Mutational analysis of a minibinder against a Chloroflexota HEPN domain-containing protein

The target was a HEPN domain-containing protein from Chloroflexota, or possibly one domain of it.

Target sequence: MTTEEFEDWLRRAESNLHIARRGRGEGVFLEDLCFEAQQAAEKALKALLIHLSGDYPRVHAFTLLLERLQQHVAVPEPIREVVELSDYAVQIRYPGDYYPVSEEEYERALELAERVLRWVRSQTGQKREGP

Starting binder sequence: DEHRRLKEIRREFWHHAVSLALALLIAGYSPEEIEALLYDIAFTAGADELERIIPELDRFARAVFEAEARR

Structure prediction before any mutation:
């Protein structure tokens, strides 16, 4: 059960990351891709929690996911920077709260999400195998 | 402009929220209650209010940590 749930969360995280990385195009707001990056990181951290302890808190907040992770593993400082993605955690926004995400912000969000997925893979033996 | 300033201050808030979340867990709040509080602060406060609140939250967290260390 925990192995199946871990693989499902990780597979969904990778799907979100794929969208964030390749979803650029005419008519696509960068903030929507940042939401996908946020979702990728969140799901990857939940996958790691399932792997380490068999459970995870029913929250979206990175601060709480990281706090729980620190009970099981050392969380490197570059990974803790993922809290910056908290700005993208809410898909639904009121009129007037919508403002553009810059290219730099998008690239940062994507980098953070990729960093987290690489770290999770390293912690779970899911390293990318090169030739 | 004011949106840029709010965005920057809110990102600062998220970095400070790590200590706040831990302090609230020590004080007995559930993860769900803490999440609701953090999101409420982050997404309803204006830039001036958020900038004012951050040092207050840090002082609260420090007080909780100091009290916990004395146990």
């Amino acid at each position: 059960m925990t192995t199946e749930e871990f693989e499902d969360w990780l597979r969904r995280a990778e799907s979100n990351l794929h969208i964030a990385r390749r979803g650029r195009g005419e008519g696509v707001f960068l903030e929507d891709l940042c939401f996908e990056a946020q979702q990728a990181a969140e799901k990857a951290l939940k996958a790691l929690l399932i792997h380490l302890s068999g459970d995870y808190p029913r929250v979206h907040a990175f601060t709480l996911l990281l706090e729980r992770l620190q009970q099981h593993v050392a969380v490197p400082e570059p990974i803790r920077e993922v809290v910056e993605l908290s700005d993208y955690a809410v898909q639904i926004r009121y009129p007037g709260d919508y403002y553009p995400v810059s290219e730099e912000e998008y690239e940062r969000a994507l980098e953070l999400a990729e960093r987290v997925l690489r770290w999770v893979r390293s912690q779970t033996g899911q390293k990318r195998e090169g030739p | 402009d004011e949106h840029r300033r709010l965005k920057e201050i809110r990102r600062e808030f998220w970095h400070h929220a790590v200590s706040l979340a831990l302090a609230l867990l020590i004080a007995g709040y559930s993860p769900e209650e803490i999440e609701a509080l953090l999101y409420d602060i982050a997404f309803t406060a204006g830039a001036d209010e958020l900038e004012r609140i951050i040092p207050e939250l840090d002082r609260f967290a420090r007080a909780v940590f100091e009290a916990e260390a004395r146990r």

All structures and binding changes described here were predicted computationally, not measured at the bench.

1. Leu22→Arg intensified predicted engagement of the target. Leu22, in the binder's first helix, had rested against target Glu67, whereas arginine formed a salt bridge with it. A positive charge probably suited this acidic partner better than a hydrocarbon did. The candidate became the current lead.

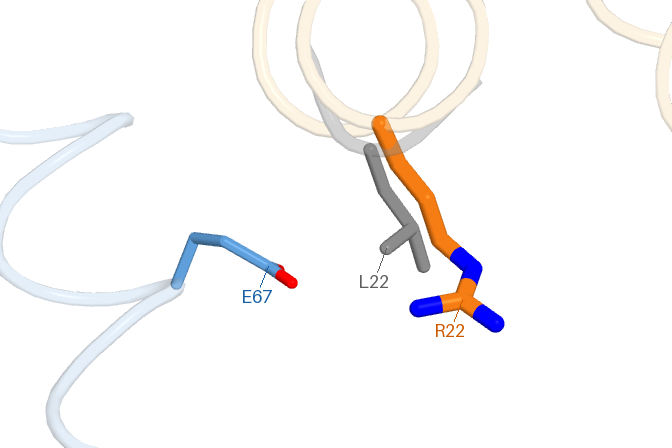
Leu22→Arg beside target Glu67, with the old side chain in gray, the new one in orange and the target residue in blue. Dashes in these pictures mark polar contacts in a single prediction; some don't hold up in repeat predictions, and the text doesn't count them.

2. The binder bearing Ala17→Gly was predicted to outperform the current lead by a wide margin. The alanine methyl, in helix 1, had pressed against target Thr63, which glycine only grazed. Glycine usually destabilizes a helix, so the gain suggested that removing the methyl relieved crowding and let the helix seat better. The mutation was carried forward.

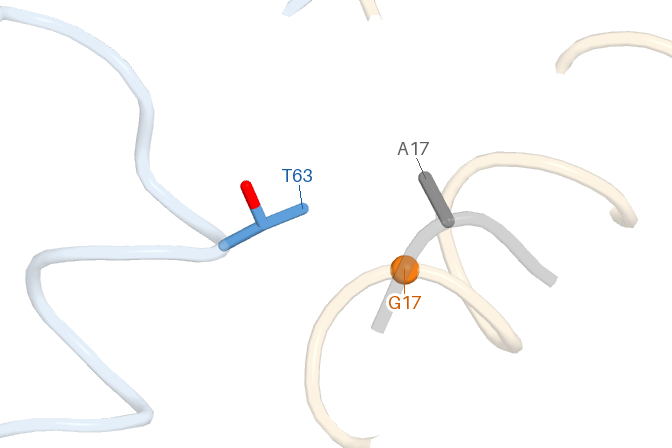
Ala17→Gly beside target Thr63.

3. Tyr39→Ile pushed predicted binding downward. In helix 2, the tyrosine had lain against target Ala61 and Val90; isoleucine kept Val90 but exchanged Ala61 for target Tyr94. The shorter, branched side chain may have covered this patch less well than the tyrosine ring. Tyr39 was retained.

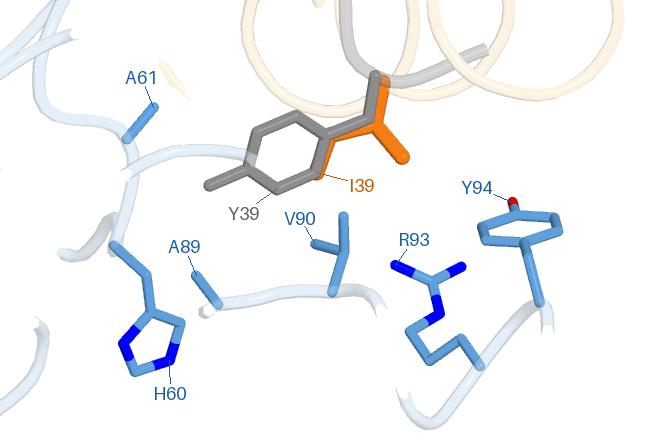
Tyr39→Ile among target His60, Ala61, Ala89, Val90, Arg93 and Tyr94.

4. Swapped into the current lead, Ala63→Arg did not appreciably alter modelled binding. Neither residue at this helix 3 position of the binder made a lasting contact with the target, which probably explained why the added bulk and charge mattered little. The mutation was not kept.

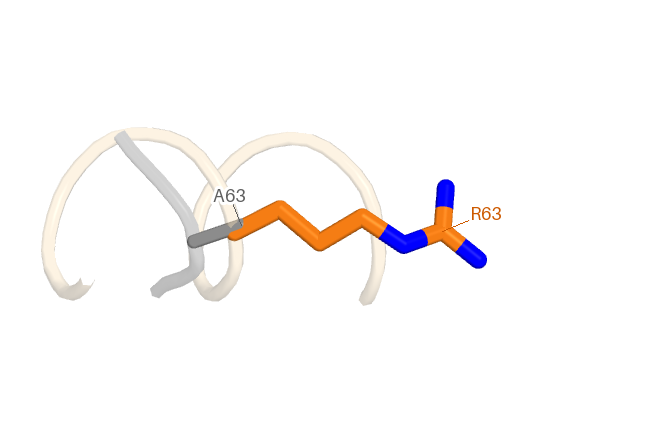
Ala63→Arg in the binder, with no target residue near enough to be drawn.

5. Predicted engagement of the target by the Ala21→Ser/Ile34→Thr/Pro55→Ala candidate persisted essentially unchanged. Ser21, in helix 1, kept alanine's contact with target Leu64 and added packing and a hydrogen bond with target Thr63. Thr34, in helix 2, met Leu64 as isoleucine had, and binder Leu25 now reached it too. Position 55, in helix 3, had no stable target partner before or after. The mutations may have been individually neutral or may have offset one another. The current lead stood.

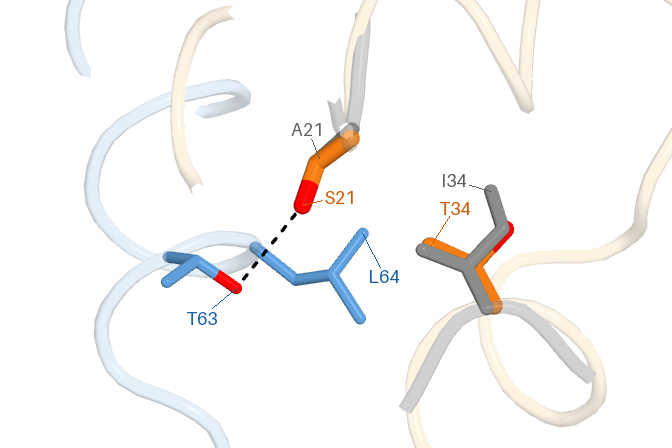
Ala21→Ser and Ile34→Thr beside target Thr63 and Leu64.

6. The binder bearing Gly17→His was predicted to underperform the current lead severely. Where glycine had scarcely reached target Thr63, histidine packed against it and formed a hydrogen bond, while binder Arg11 came close to the similarly charged target Arg108. With both alanine and histidine inferior to glycine, space at position 17 appeared to matter more than added contact. Gly17 was retained.

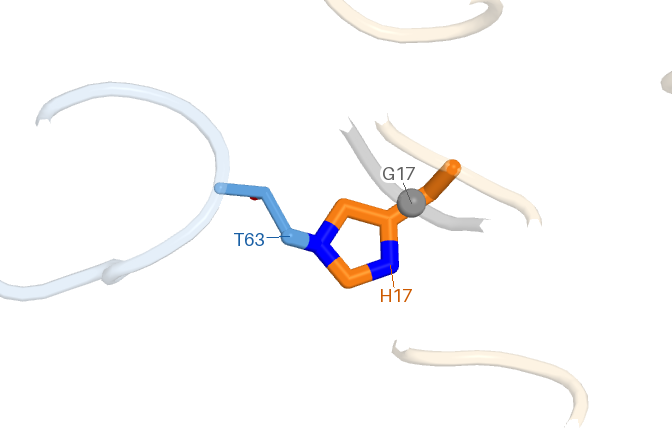
Gly17→His beside target Thr63.

7. Val18→Ile/Tyr39→Phe/Asp40→Tyr moved computed binding downward. In helix 1, Ile18 kept valine's contacts with target Leu66 and Glu67, lost target Thr63 and reached target Arg80 and Val83. Phe39 lacked the hydroxyl but still lay against target Ala61 and Val90, and position 40, in helix 2, had no persistent target contact in either form. These contacts did not single out a cause, and the candidate was set aside.

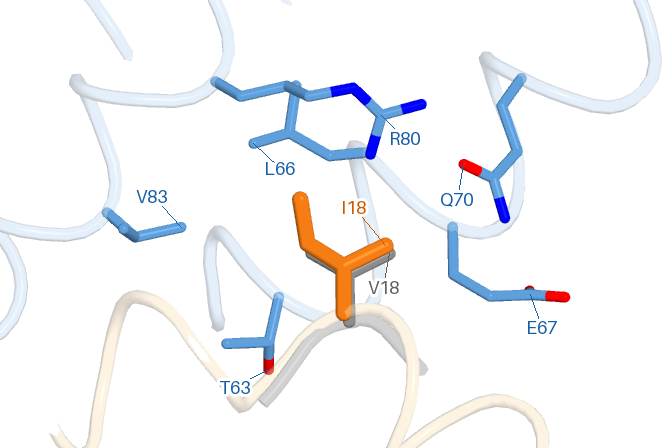
Val18→Ile among target Thr63, Leu66, Glu67, Gln70, Arg80 and Val83.

8. Introduced into the current lead, Glu35→Val impaired predicted binding. The helix 2 glutamate had packed against target Val59 and Ala61 and hydrogen-bonded to the backbone of target His60 and Ala61. Valine, whose side chain cannot form such bonds, touched target Val59 and Leu64. Binder Tyr39 left Ala61 and bonded to the backbone of target Ser86, and binder Trp14 met target Thr63. These gains apparently did not replace the carboxylate's hold on the target loop, and Glu35 was retained.

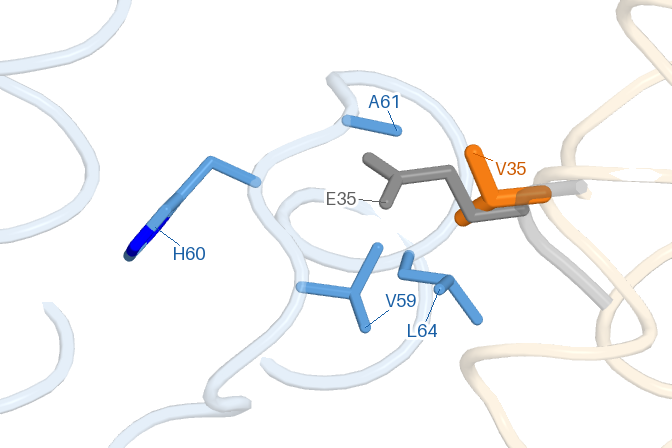
Glu35→Val beside target Val59, His60, Ala61 and Leu64.

9. Modelled engagement of the target by the Ile34→Met candidate waned sharply. Both side chains contacted target Leu64, but with methionine present, binder Ala21 no longer did. The longer, flexible chain may have disturbed a fit that accommodated the compact, β-branched isoleucine and threonine, although the contacts hardly accounted for so large a decline. Ile34 was retained.

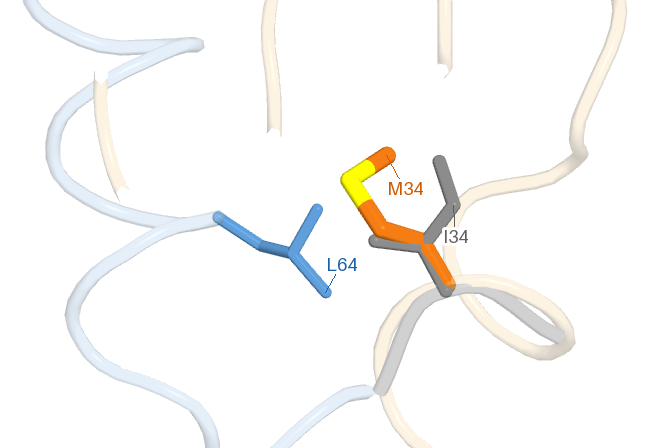
Ile34→Met beside target Leu64.

10. The binder bearing Val18→Ile alone was predicted to perform much like the current lead. As in candidate 7, the side chain traded target Thr63 for target Arg80 and Val83 while staying against Leu66 and Glu67. That candidate's decline therefore probably arose from Tyr39→Phe, Asp40→Tyr or the combination of mutations. Val18 stayed in place.

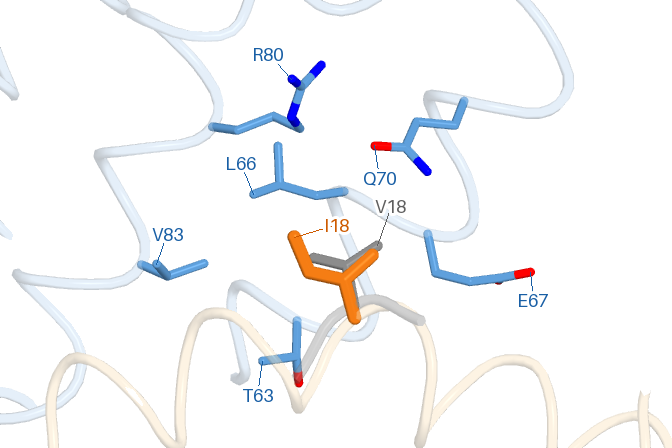
Val18→Ile with target Thr63, Leu66, Glu67, Gln70, Arg80 and Val83.

11. Leu20→Tyr/Ala21→Ser/Glu51→Gln pushed predicted binding upward. Ser21 again preserved the contact with target Leu64 and added packing and a hydrogen bond with target Thr63, a natural partner for a small hydroxyl side chain. Binder positions 20 (helix 1) and 51 (helix 3) made no lasting target contact before or after. The serine offered the most visible explanation, but it was never tested alone and had also appeared in the neutral candidate 5, so no single mutation could be credited. All three entered the current lead.

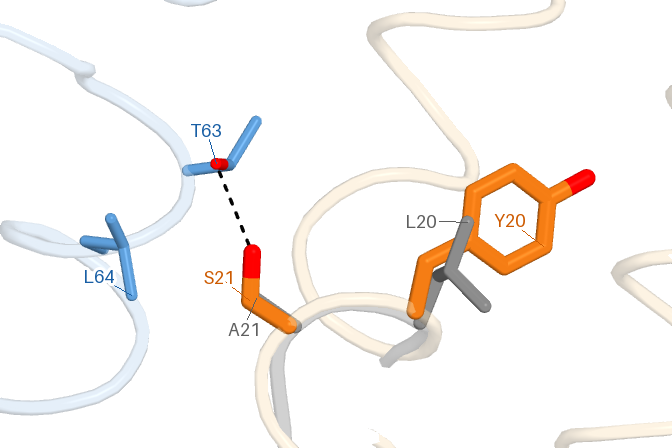
Ala21→Ser and Leu20→Tyr, shown with target Thr63 and Leu64.

12. Placed in the current lead, Val18→Arg weakened computed binding. Valine had nestled against target Thr63, Leu66 and Glu67. Arginine left these for target Arg80 and Val83 and formed a salt bridge with target Glu77. The lost packing and repulsion from Arg80 plausibly outweighed the new ion pair. The mutation was discarded.

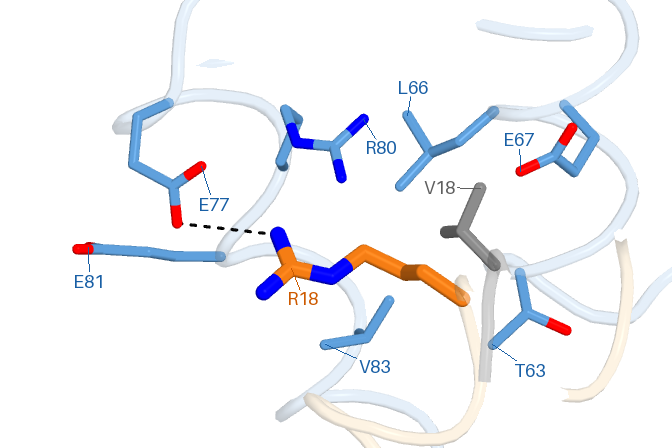
Val18→Arg among target Thr63, Leu66, Glu67, Glu77, Arg80, Glu81 and Val83.

13. Predicted engagement of the target by the Ala45→Val candidate remained about the same. Neither side chain at this binder loop position held a contact with the target, so the extra hydrophobic surface presumably had nothing there to act on. The current lead was unchanged.

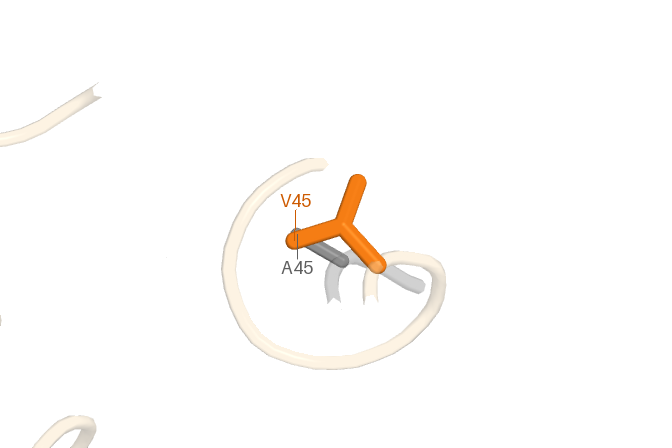
Ala45→Val, with no target residue close enough to be shown.

14. The binder bearing Gly17→Ala/Ser21→Ala/Tyr39→Asp fell far short of the current lead in predicted binding. Ala17, like glycine, only brushed target Thr63. Ala21 lost the hydrogen bond and made just glancing contact with target Thr63 and Leu64, and Asp39 gave up target Ala61 without finding another stable partner. Elsewhere, binder Val18 parted from target Glu67, while binder Lys7, Pro31 and Glu35 gained contacts with target Tyr99, Val59 and Leu64, respectively. The decline agreed with the earlier preferences for Gly17 and Tyr39 but could not be apportioned among the mutations. None was kept.

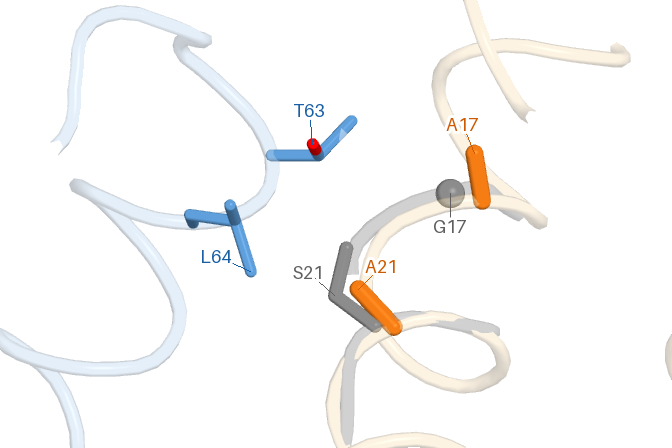
Ser21→Ala and Gly17→Ala beside target Thr63 and Leu64.

15. Arg11→Pro drove predicted binding steeply downward. The helix 1 arginine had packed against target Glu84 and formed a salt bridge with it, despite lying near target Arg108. The proline candidate could not be placed reliably on the target, leaving its contacts unknown. Proline removed the charge and, lacking a backbone amide hydrogen, may also have distorted the helix that bore most of the interface. Arg11 was retained.

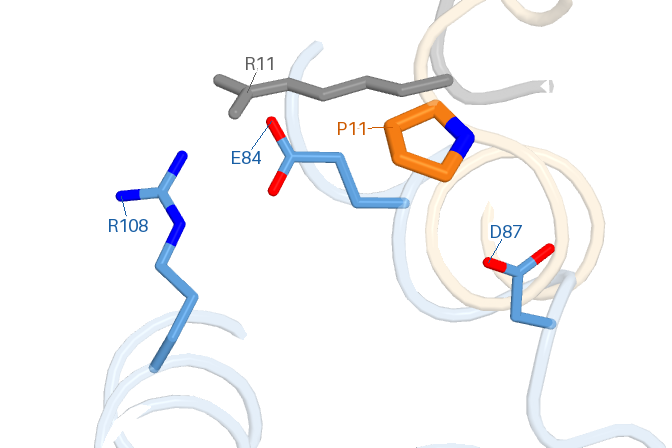
Arg11→Pro laid onto the earlier design's pose, with target Glu84, Asp87 and Arg108.

16. Swapped into the current lead, Pro31→Gln/Tyr39→Phe/Phe43→Leu impaired modelled binding. All three positions lay in helix 2. Pro31 had skimmed target Pro57, Val59 and Leu64, whereas glutamine hydrogen-bonded to target Arg68. Phe39 kept target Ala61 and added Ala89 and Val90. Leu43 also met Val90 but lost phenylalanine's contacts with target Asp87 and Tyr94. Binder Lys7 gained a hydrogen bond to the backbone of target Pro100, and binder Trp14 reached target Thr63. Loss of the Phe43 ring or the Tyr39 hydroxyl may have outweighed these additions, although no mutation was isolated. The candidate was not adopted.

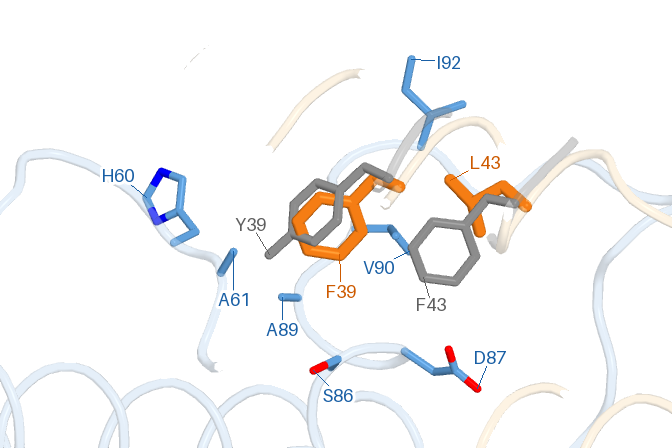
Tyr39→Phe and Phe43→Leu among target His60, Ala61, Ser86, Asp87, Ala89, Val90 and Ile92.

The best design overall was candidate 11, which carried Ala17→Gly/Leu20→Tyr/Ala21→Ser/Leu22→Arg/Glu51→Gln. Its predicted binding was far better than that of the starting design, and its interface was modelled with confidence.

Final binder sequence: DEHRRLKEIRREFWHHGVSYSRALLIAGYSPEEIEALLYDIAFTAGADELQRIIPELDRFARAVFEAEARR

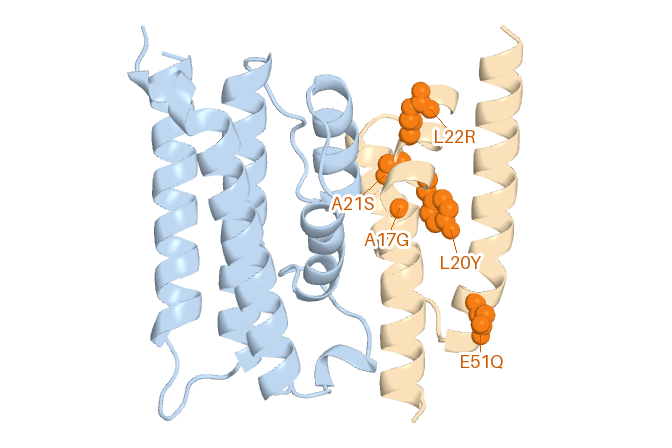
The whole final complex, with the target in pale blue, the binder in pale orange and the side chains that differ from the start as orange spheres.

Against the target helix bearing Thr63, Leu64 and Glu67, the predictions favored small residues at the center of binder helix 1: glycine above all at position 17, valine or isoleucine at 18, and possibly a hydrogen-bonding serine at 21. They preferred arginine to leucine at 22, opposite target Glu67, although in the final model this pair showed packing rather than a salt bridge. Earlier in the helix, binder Lys7, Arg10 and Arg11 paired with target Glu105, Asp87 and Glu84, respectively, and binder Trp14 and His15 combined packing on target Val83 with hydrogen bonds to nearby acidic residues. This suggested a role for basic and hydrogen-bonding aromatic side chains there, though only Arg11 was varied.

In binder helix 2, the predictions favored a compact branched residue at 34 against target Leu64, glutamate at 35 to bond with the backbone of target His60 and Ala61, tyrosine at 39 and, less certainly, phenylalanine at 43. They disfavored added bulk at 17, arginine at 18, methionine at 34, valine at 35, isoleucine at 39 and proline at 11. Single mutations away from the interface made little predicted difference, and a new hydrogen bond or salt bridge was no assurance of stronger predicted binding when it came with a much larger side chain in a closely fitted position.